# An antibody Fv against a Corynebacterium tail assembly chaperone

Target sequence: MSAKVFTWTINNGPKAGKTITLPADPVNKLGVGFHRRHRKDSPEEQMWAQVEALADDKNLDLIDTLWPDEFSEFMEAWQGGSMGESNESSES

Starting heavy and light variable domains: VH: QVQLKESGPGLVAPSQSLSITCTVSGFSRTIGIIHWVRQPPGKGLEWLGVILVNGMTYYNSALMSRLSINRDNSKSQVFLKLNSLQTDDTAIYYCARSLYPNPFVLQYWGQGTLVTVSA VL: DIQMTQSPASLSASVGETVTITCRASENIKNYLAWYQHKQGKSPQLLVYNANNLAEGVPSRFSGSGSGTQFSLKINSLQPEDFGSYYCQHLYSWEPTFGGGTKLEIK

Here is the predicted structure of the unmutated complex.
Amino acid sequence: MSAKVFTWTINNGPKAGKTITLPADPVNKLGVGFHRRHRKDSPEEQMWAQVEALADDKNLDLIDTLWPDEFSEFMEAWQGGSMGESNESSES
Amino acid sequence: QVQLKESGPGLVAPSQSLSITCTVSGFSRTIGIIHWVRQPPGKGLEWLGVILVNGMTYYNSALMSRLSINRDNSKSQVFLKLNSLQTDDTAIYYCARSLYPNPFVLQYWGQGTLVTVSA
Amino acid sequence: DIQMTQSPASLSASVGETVTITCRASENIKNYLAWYQHKQGKSPQLLVYNANNLAEGVPSRFSGSGSGTQFSLKINSLQPEDFGSYYCQHLYSWEPTFGGGTKLEIK
């Protein structure tokens, strides 16, 4: 189980410079019950379910302001666990 | 600009293994979600599999016993391996990248590489 | 396993005509369907995602519609550059299969 925090400093748009803060490693942070309830969701539906389960209202409001390309980069970093505040499970 | 380029062997004998490399450029932090698709001569597109940003893979159920996909984020590369080749594995092989929020929508495509399986 | 049945397999039409290509899913896939154009010698190109959202840079003469099990791609005022093959793909499960394709030929 991860105690780490993922952070993303917004680069573009009206909230540039503000920081989105979420739990790192979203798949492991969510419990078995969550994954069971969403097991029949499409890939897109599962993605949004994870965002909405782990982001509070403040962070959802920030996420809602992201430009589409930045949202994609943010999601890749968060879901990949490779570049932010979270540790990687592989080497290093 | 995101760009993808496939590099493969061209000609391979039956019963051997195929290895194709997809090199992804133009991204800032990760190579993203990469899918593999092929098109046999005179036939339609066939989805082969996907590797997610966290390394999880999903495969076409008809091919999963012969197929593996791996990624190397340090090289910005994704690899397709198809074992026990048959002549009907002859196809143009593409890698494609999807973007959030639509993780299975194939927005960026490589130019494709022809692989011919022949004695 | 979700099967996608695409029709017609081939279609001939004149420049300026309106054509419709259909795709049927073997089960309810909600709106999770994409359309691609594939011209010989080129890479496939995304046209429509989630049934009716036009991809960036795609001309407005293309439109998608449908939900559930029945979907259509419509091309208004057909242009010479629209010649090629068209594929639907479901996005509903973790095995997103393609339809069999439609070859569009200009008369």
């Amino acid at each position: 189980m991860s105690a780490k925090v993922f952070t993303w400093t917004i680069n573009n748009g009206p909230k540039a410079g503000k920081t989105i803060t979420l739990p790192a490693d979203p798949v492991n942070k969510l419990g078995v019950g969550f994954h069971r309830r969403h097991r029949k969701d499409s890939p897109e539906e599962q993605m949004w379910a994870q965002v909405e389960a782990l982001a509070d209202d403040k962070n959802l409001d920030l996420i809602d302001t992201l430009w589409p390309d930045e949202f994609s980069e943010f999601m890749e970093a968060w879901q990949g666990g490779s570049m932010g505040e979270s540790n990687e499970s592989s080497e290093s | 600009q995101v760009q993808l380029k496939e590099s493969g062997p061209g000609l391979v004998a039956p019963s051997q293994s195929l290895s194709i490399t997809c090199t992804v450029s133009g991204f800032s932090r990760t190579i993203g979600i990469i899918h593999w698709v092929r098109q046999p001569p005179g036939k339609g597109l066939e989805w082969l599999g996907v590797i997610l940003v966290n390394g999880m893979t999903y495969y076409n159920s008809a091919l999963m016993s012969r197929l593996s996909i791996n990624r190397d984020n340090s090289k910005s590369q994704v690899f397709l391996k198809l074992n026990s080749l048959q002549t009907d594995d002859t196809a143009i092989y593409y890698c494609a990248r999807s973007l959030y929020p639509n993780p299975f929508v194939l927005q960026y495509w490589g130019q494709g590489t022809l692989v011919t399986v022949s004695a | 396993d979700i099967q996608m049945t695409q029709s017609p397999a081939s279609l001939s039409a004149s420049v300026g005509e309106t054509v419709t290509i259909t795709c049927r899913a073997s089960e309810n896939i909600k709106n999770y369907l994409a359309w691609y154009q594939h011209k010989q010698g080129k890479s496939p190109q995304l046209l429509v995602y989630n049934a009716n959202n036009l991809a960036e840079g795609v001309p407005s003469r293309f439109s998608g519609s449908g939900s559930g099990t029945q979907f259509s791609l419509k091309i208004n005022s057909l242009q010479p550059e629209d010649f090629g093959s068209y594929y639907c793909q479901h996005l509903y499960s973790w095995e997103p299969t393609f339809g069999g394709g439609t070859k569009l030929e200009i008369k």

The site is a largely helical surface where the target's Met47, Trp48, Phe71 and Met75 form a hydrophobic patch, flanked by acidic Glu44, Glu45 and Glu76. Numbering is sequential along each chain, and antibody residues are marked heavy or light. All structures and outcomes here come from computer prediction, not from an assay. Each mutant is compared with the parent, the best design so far.

## The light chain loops and CDR-H1

Q: What happens with light Asn50 to Tyr and light Leu91 to Ile?

A: Predicted binding is much weaker. In the parent, light Asn50 in CDR-L2 hydrogen-bonds to target Glu44, while light Leu91 in CDR-L3 only grazes target Ser42 and Pro43. The mutant has no reliable placement. A bulky ring may be unable to reproduce the short amide's bond, but either mutation could be responsible.

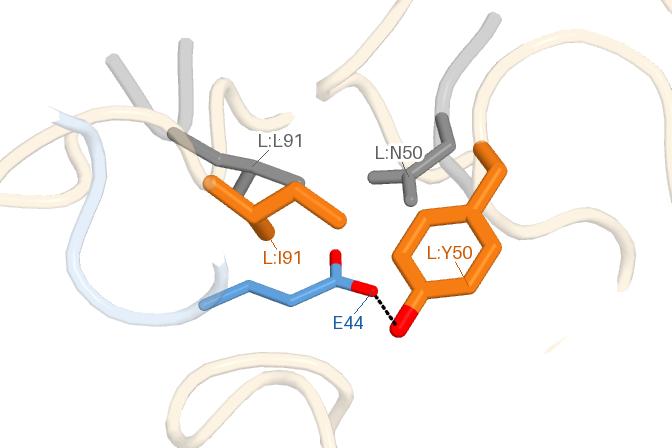
Light Asn50 to Tyr and Leu91 to Ile near target Glu44, with old side chains gray, new ones orange and target residues blue. Dashes in these pictures mark polar contacts in a single prediction; only those that persist from model to model count as bonds in the text.

Q: How does heavy Ser28 to Tyr fare with light Leu91 to Phe?

A: The pair is predicted to be severely damaging, and the binding mode becomes uncertain. Heavy Ser28 in CDR-H1 has no consistent target contact in the parent, and light Leu91 is marginal, so lost contacts do not explain the result.

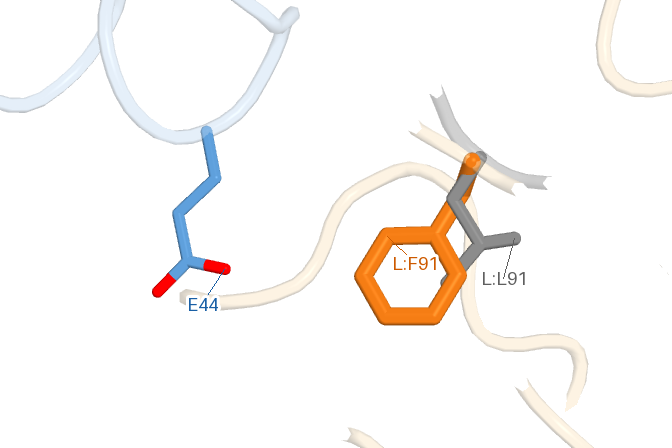
Light Leu91 to Phe, shown with target Glu44.

Q: What about heavy Arg29 to Pro with heavy Gly32 to Asp?

A: Predicted binding is far weaker, with no dependable arrangement of the complex. These CDR-H1 residues originally just brush target Trp8 and Glu76, respectively. Proline may distort the loop, or aspartate may repel Glu76.

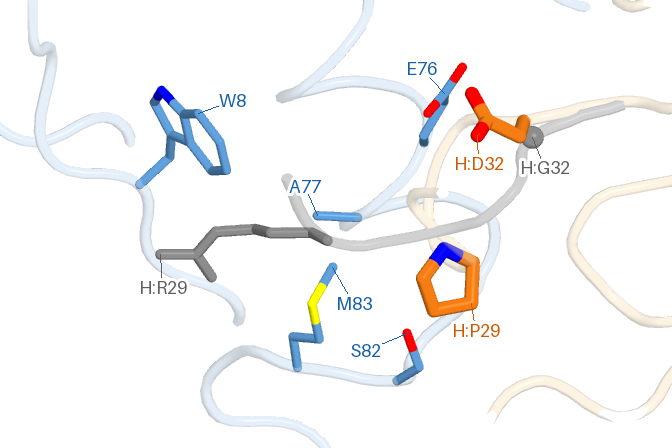
Heavy Arg29 to Pro and Gly32 to Asp, overlaid on the parent's pose near target Trp8 and Glu76.

Q: What follows from heavy Thr30 to Ser with light Tyr92 to Phe?

A: Predicted binding is stronger, and both mutations enter the parent. Heavy Ser30 keeps threonine's hydrogen bond to target Glu76 but sheds its packing there. Light position 92 in CDR-L3 stays peripheral, skimming target Ser42 and Pro43, and now Asp41 instead of Lys40. The smaller serine may position its hydroxyl more freely, though this pair cannot assign credit.

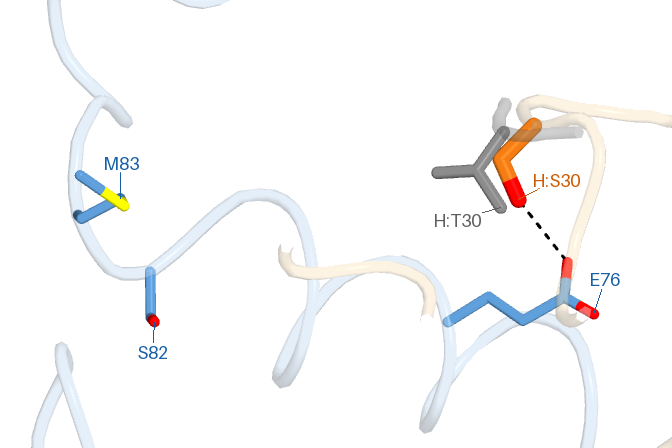
Heavy Thr30 to Ser beside target Glu76, Ser82 and Met83.

Q: What is the effect of light Tyr32 to Arg with light Leu91 to Ile?

A: The combination is predicted to be highly damaging, leaving no credible docked structure. Light Tyr32 in CDR-L1 lies against target Ser42, Glu44 and Glu45 and hydrogen-bonds to Glu45. Arginine complements the charge but may not replace the ring's fit. Alternatively, the fault may lie at light 91, which is altered in three poorly performing pairs but never alone.

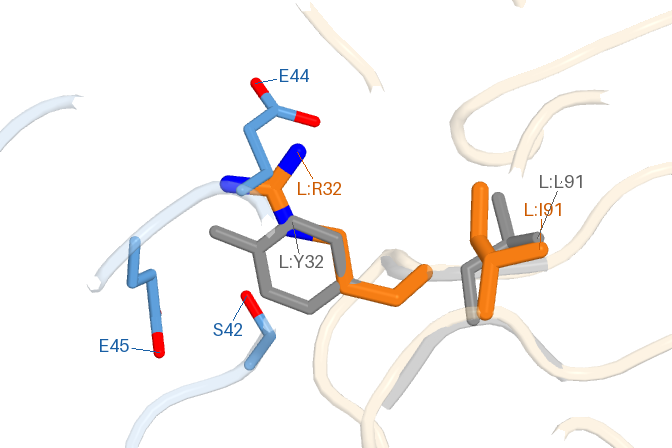
Light Tyr32 to Arg and Leu91 to Ile, overlaid on the parent's pose by target Ser42, Glu44 and Glu45.

## CDR-H3 and the hydrophobic patch

Q: How does heavy Ser28 to Tyr behave with heavy Tyr100 to Leu?

A: Predicted binding falls sharply, and the mutant cannot be placed with confidence. In this parent, heavy Ser28 rests on target Glu73. Heavy Tyr100 covers target Met47, Phe71, Met75 and Glu76, with a backbone hydrogen bond to Ser72. Leucine is hydrophobic but probably too small to span that surface, although the mutation at 28 may contribute.

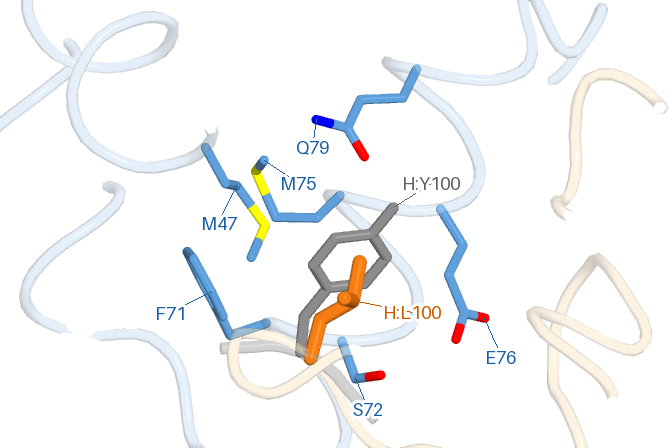
Heavy Tyr100 to Leu among target Met47, Phe71, Met75 and Glu76.

Q: What if heavy Pro101 to Gly is combined with heavy Pro103 to Leu?

A: This is predicted to be very damaging, with no trustworthy pose. In the parent, heavy Pro101 nestles against target Met47, Trp48 and Phe71, and heavy Pro103 against Pro43 and Glu44. Glycine offers no side chain to the patch, and removing two prolines may loosen the loop.

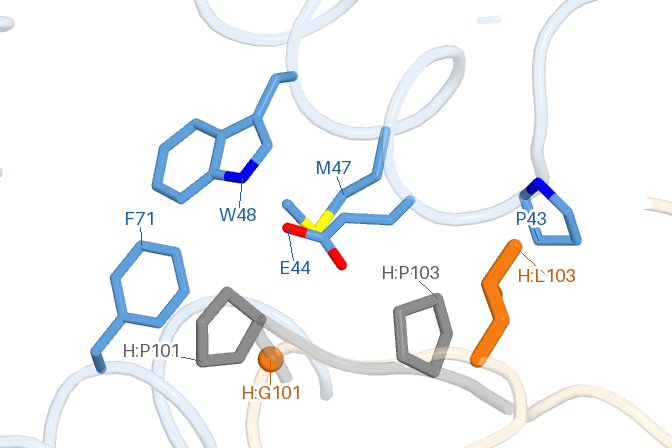
Heavy Pro101 to Gly and Pro103 to Leu, overlaid on the parent's pose by target Pro43, Glu44, Met47, Trp48 and Phe71.

Q: And heavy Ser28 to Tyr with heavy Pro101 to Ile?

A: Predicted binding is weaker. Heavy Tyr28 keeps target Glu73 and adds Ser90. Heavy Ile101 retains target Phe71 and gains a backbone hydrogen bond to Ser72, but leaves Met47 and Trp48. Three more contacts disappear: heavy Tyr100 with target Phe71, heavy Asn102 with Glu44, and heavy Pro103 with Pro43. This suggests a reshaped CDR-H3, though neither mutation is isolated.

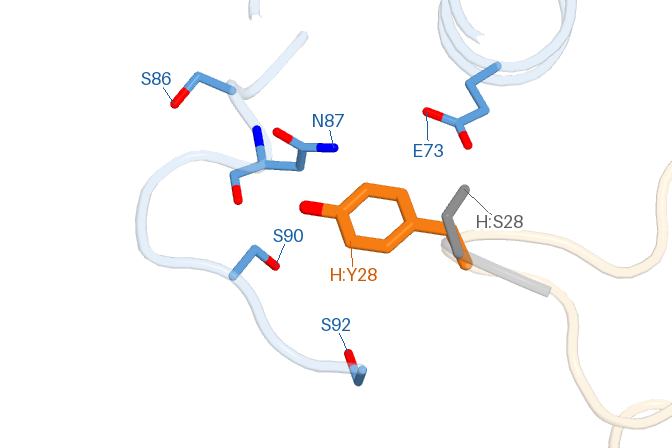
Heavy Ser28 to Tyr near target Glu73 and Ser90.

Q: What does heavy Pro101 to Glu do alone?

A: It is predicted to be severely damaging, and no convincing pose emerges. A carboxylate replaces the ring that meets target Met47, Trp48 and Phe71. Together with the glycine and isoleucine mutants, this suggests that the position needs proline's compact, rigid shape as well as its nonpolar character.

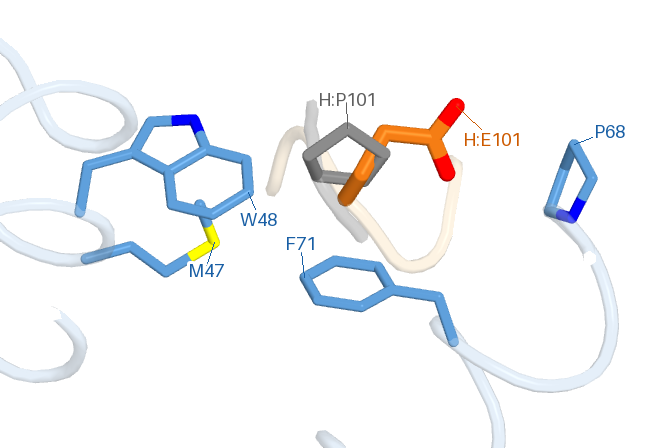
Heavy Pro101 to Glu, overlaid on the parent's pose by target Met47, Trp48 and Phe71.

## Around target Glu44, Glu45 and Glu76

Q: What comes of heavy Ser28 to Thr with light Tyr32 to Phe?

A: The pair is predicted to be damaging. Light Phe32 preserves the packing on target Ser42, Glu44 and Glu45 but lacks the hydroxyl that bonds to Glu45. Heavy Thr28 gives up target Glu73 and only grazes Glu76. The missing hydrogen bond is a plausible cause, but both losses may count.

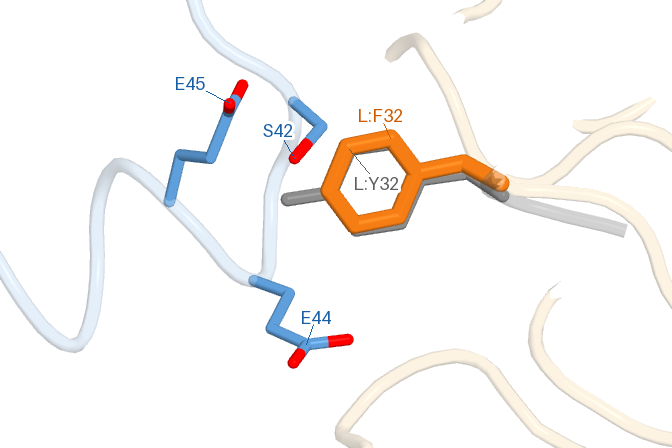
Light Tyr32 to Phe against target Ser42, Glu44 and Glu45.

Q: How does heavy Pro103 to Leu fare by itself?

A: It is predicted to be advantageous and is carried forward. The residue trades target Pro43 and Glu44 for Met47, a natural partner for leucine's longer nonpolar side chain. The earlier double mutant therefore probably suffers from glycine at heavy 101, or from losing both prolines together.

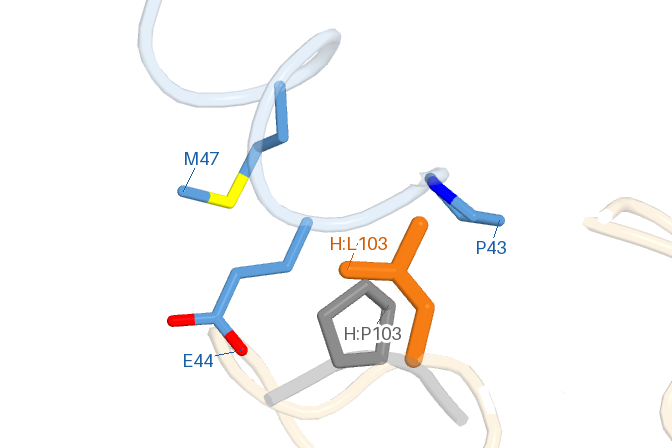
Heavy Pro103 to Leu beside target Pro43, Glu44 and Met47.

Q: What happens on reverting heavy Ser30 to Thr?

A: Predicted binding is much weaker. Threonine touches target Glu76 without serine's hydrogen bond. Heavy Tyr100 also loses its backbone bond to target Ser72, while heavy Leu103 gains contact with Pro43. Threonine does bond to Glu76 in the starting design, so its extra methyl seems to interfere in this particular background.

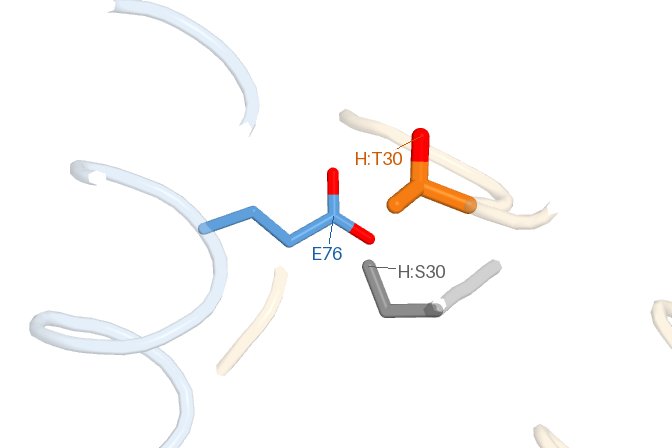
Heavy Ser30 to Thr next to target Glu76.

## CDR-H3 and the neighbouring loops

Q: What about heavy Asn54 to Arg with heavy Tyr100 to Arg?

A: This mutant is predicted to be highly damaging, and it docks differently. In the parent, heavy Asn54 in CDR-H2 skims target Val27, Gln79, Gly80 and Ser82, while heavy Tyr100 fills the patch. Now heavy Arg54 forms a salt bridge with target Asp57 and meets Leu60 and Asp61. Heavy Arg100 lies on target Trp48 and pairs with Glu52 and Asp64. The new salt bridges apparently cannot replace the original fit.

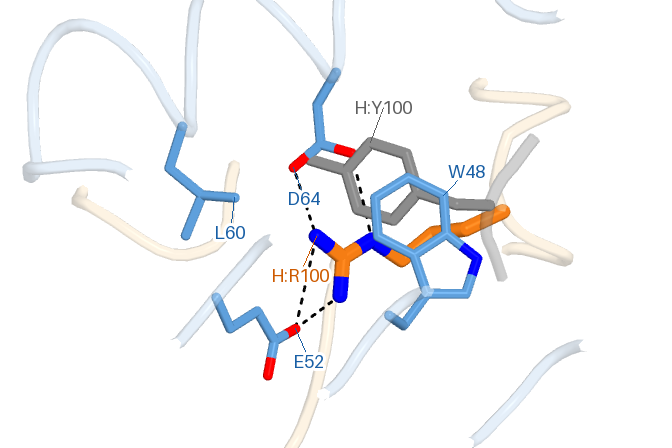
Heavy Tyr100 to Arg near target Trp48, Glu52 and Asp64, with the parent overlaid on the new pose.

Q: What is the result of heavy Leu99 to Tyr with heavy Gln107 to His?

A: Predicted binding strengthens, and the parent takes both mutations. Heavy Leu99 only brushes target Ser72 and Glu76, whereas the longer tyrosine settles against Ser72. Heavy position 107 has no consistent target contact before or after. The ring at 99 is the more visible explanation, but an indirect histidine effect remains possible.

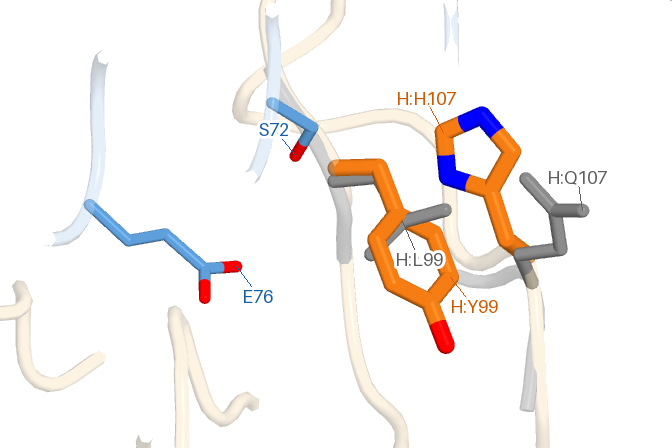
Heavy Leu99 to Tyr and Gln107 to His, shown with target Ser72 and Glu76.

Q: How does heavy Tyr100 to Met fare with light Trp94 to Met?

A: Predicted binding is far weaker, with no reliable placement. Heavy Tyr100 spans six target residues from Met47 to Gln79, and light Trp94 in CDR-L3 rests on target Pro43 and Gln46. Flexible methionines probably cannot reproduce these broad, flat surfaces, though the pair does not reveal which loss matters more.

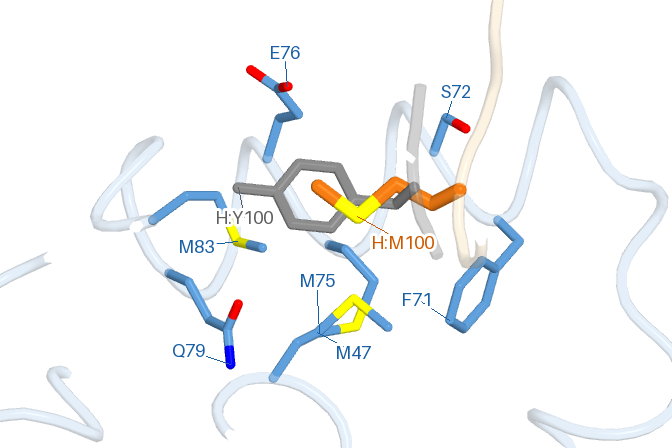
Heavy Tyr100 to Met among target Met47, Phe71, Ser72, Met75, Glu76 and Gln79.

Q: What does heavy Phe104 to Val do?

A: The mutation is predicted to be advantageous and is kept. Valine maintains the contact with target Pro43, while light Trp94 switches from packing on target Gln46 to hydrogen-bonding with it. The smaller side chain may give the tryptophan room to adjust.

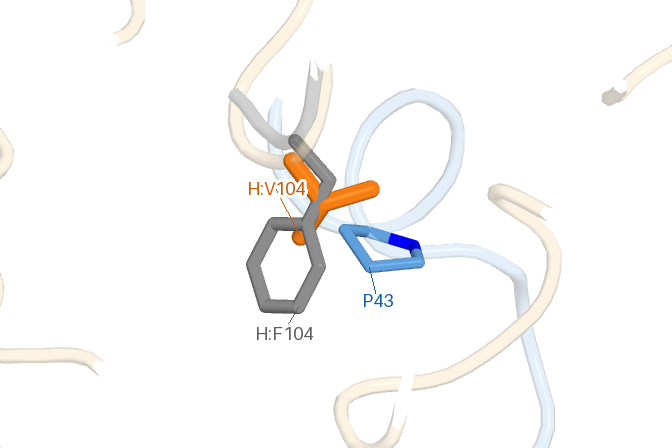
Heavy Phe104 to Val against target Pro43.

## The assembled interface

The best design overall carries heavy Ser30, Tyr99, Leu103, Val104 and His107 with light Phe92. Its modelled interface is confident, and its predicted binding is much stronger than that of the starting design.

Its sequences: VH: QVQLKESGPGLVAPSQSLSITCTVSGFSRSIGIIHWVRQPPGKGLEWLGVILVNGMTYYNSALMSRLSINRDNSKSQVFLKLNSLQTDDTAIYYCARSYYPNLVVLHYWGQGTLVTVSA VL: DIQMTQSPASLSASVGETVTITCRASENIKNYLAWYQHKQGKSPQLLVYNANNLAEGVPSRFSGSGSGTQFSLKINSLQPEDFGSYYCQHLFSWEPTFGGGTKLEIK

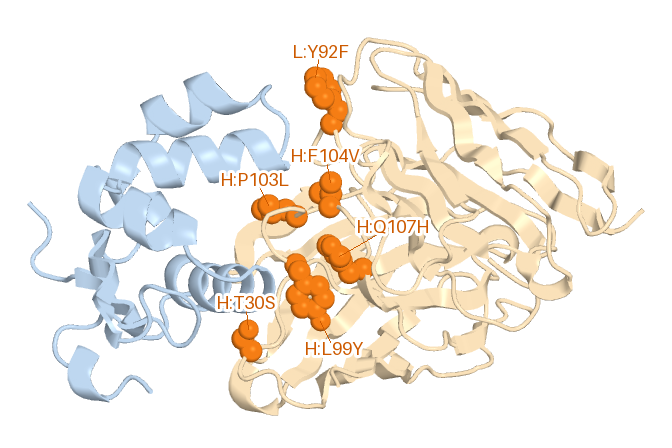
The whole final complex, with the target pale blue, the antibody pale orange and the side chains that differ from the start as orange spheres.

## What this target wants

On the hydrophobic patch, the predictions favor a broad aromatic at heavy 100, a rigid proline at heavy 101 and a leucine at heavy 103 reaching target Met47. Beside them, a compact valine at heavy 104 suits target Pro43, and tyrosine at heavy 99 appears to suit Ser72.

Around the patch, they favor well-placed polar partners. Heavy Ser30 and Arg97 engage target Glu76, light Asn50 bonds to Glu44, light Lys30 and Tyr32 hold Glu45, and light Trp94 bonds to Gln46. Heavy Val53 adds packing on target Glu76, Gln79 and Gly80. Heavy Arg97, heavy Val53 and light Lys30 are supported by modelled contacts alone.

The predictions disfavor glutamate at heavy 101 and threonine at heavy 30 once the surrounding mutations are present. On the less certain evidence of paired mutations, they also disfavor replacing heavy Tyr100, light Tyr32 or light Leu91, and adding arginines simply because the target is acidic.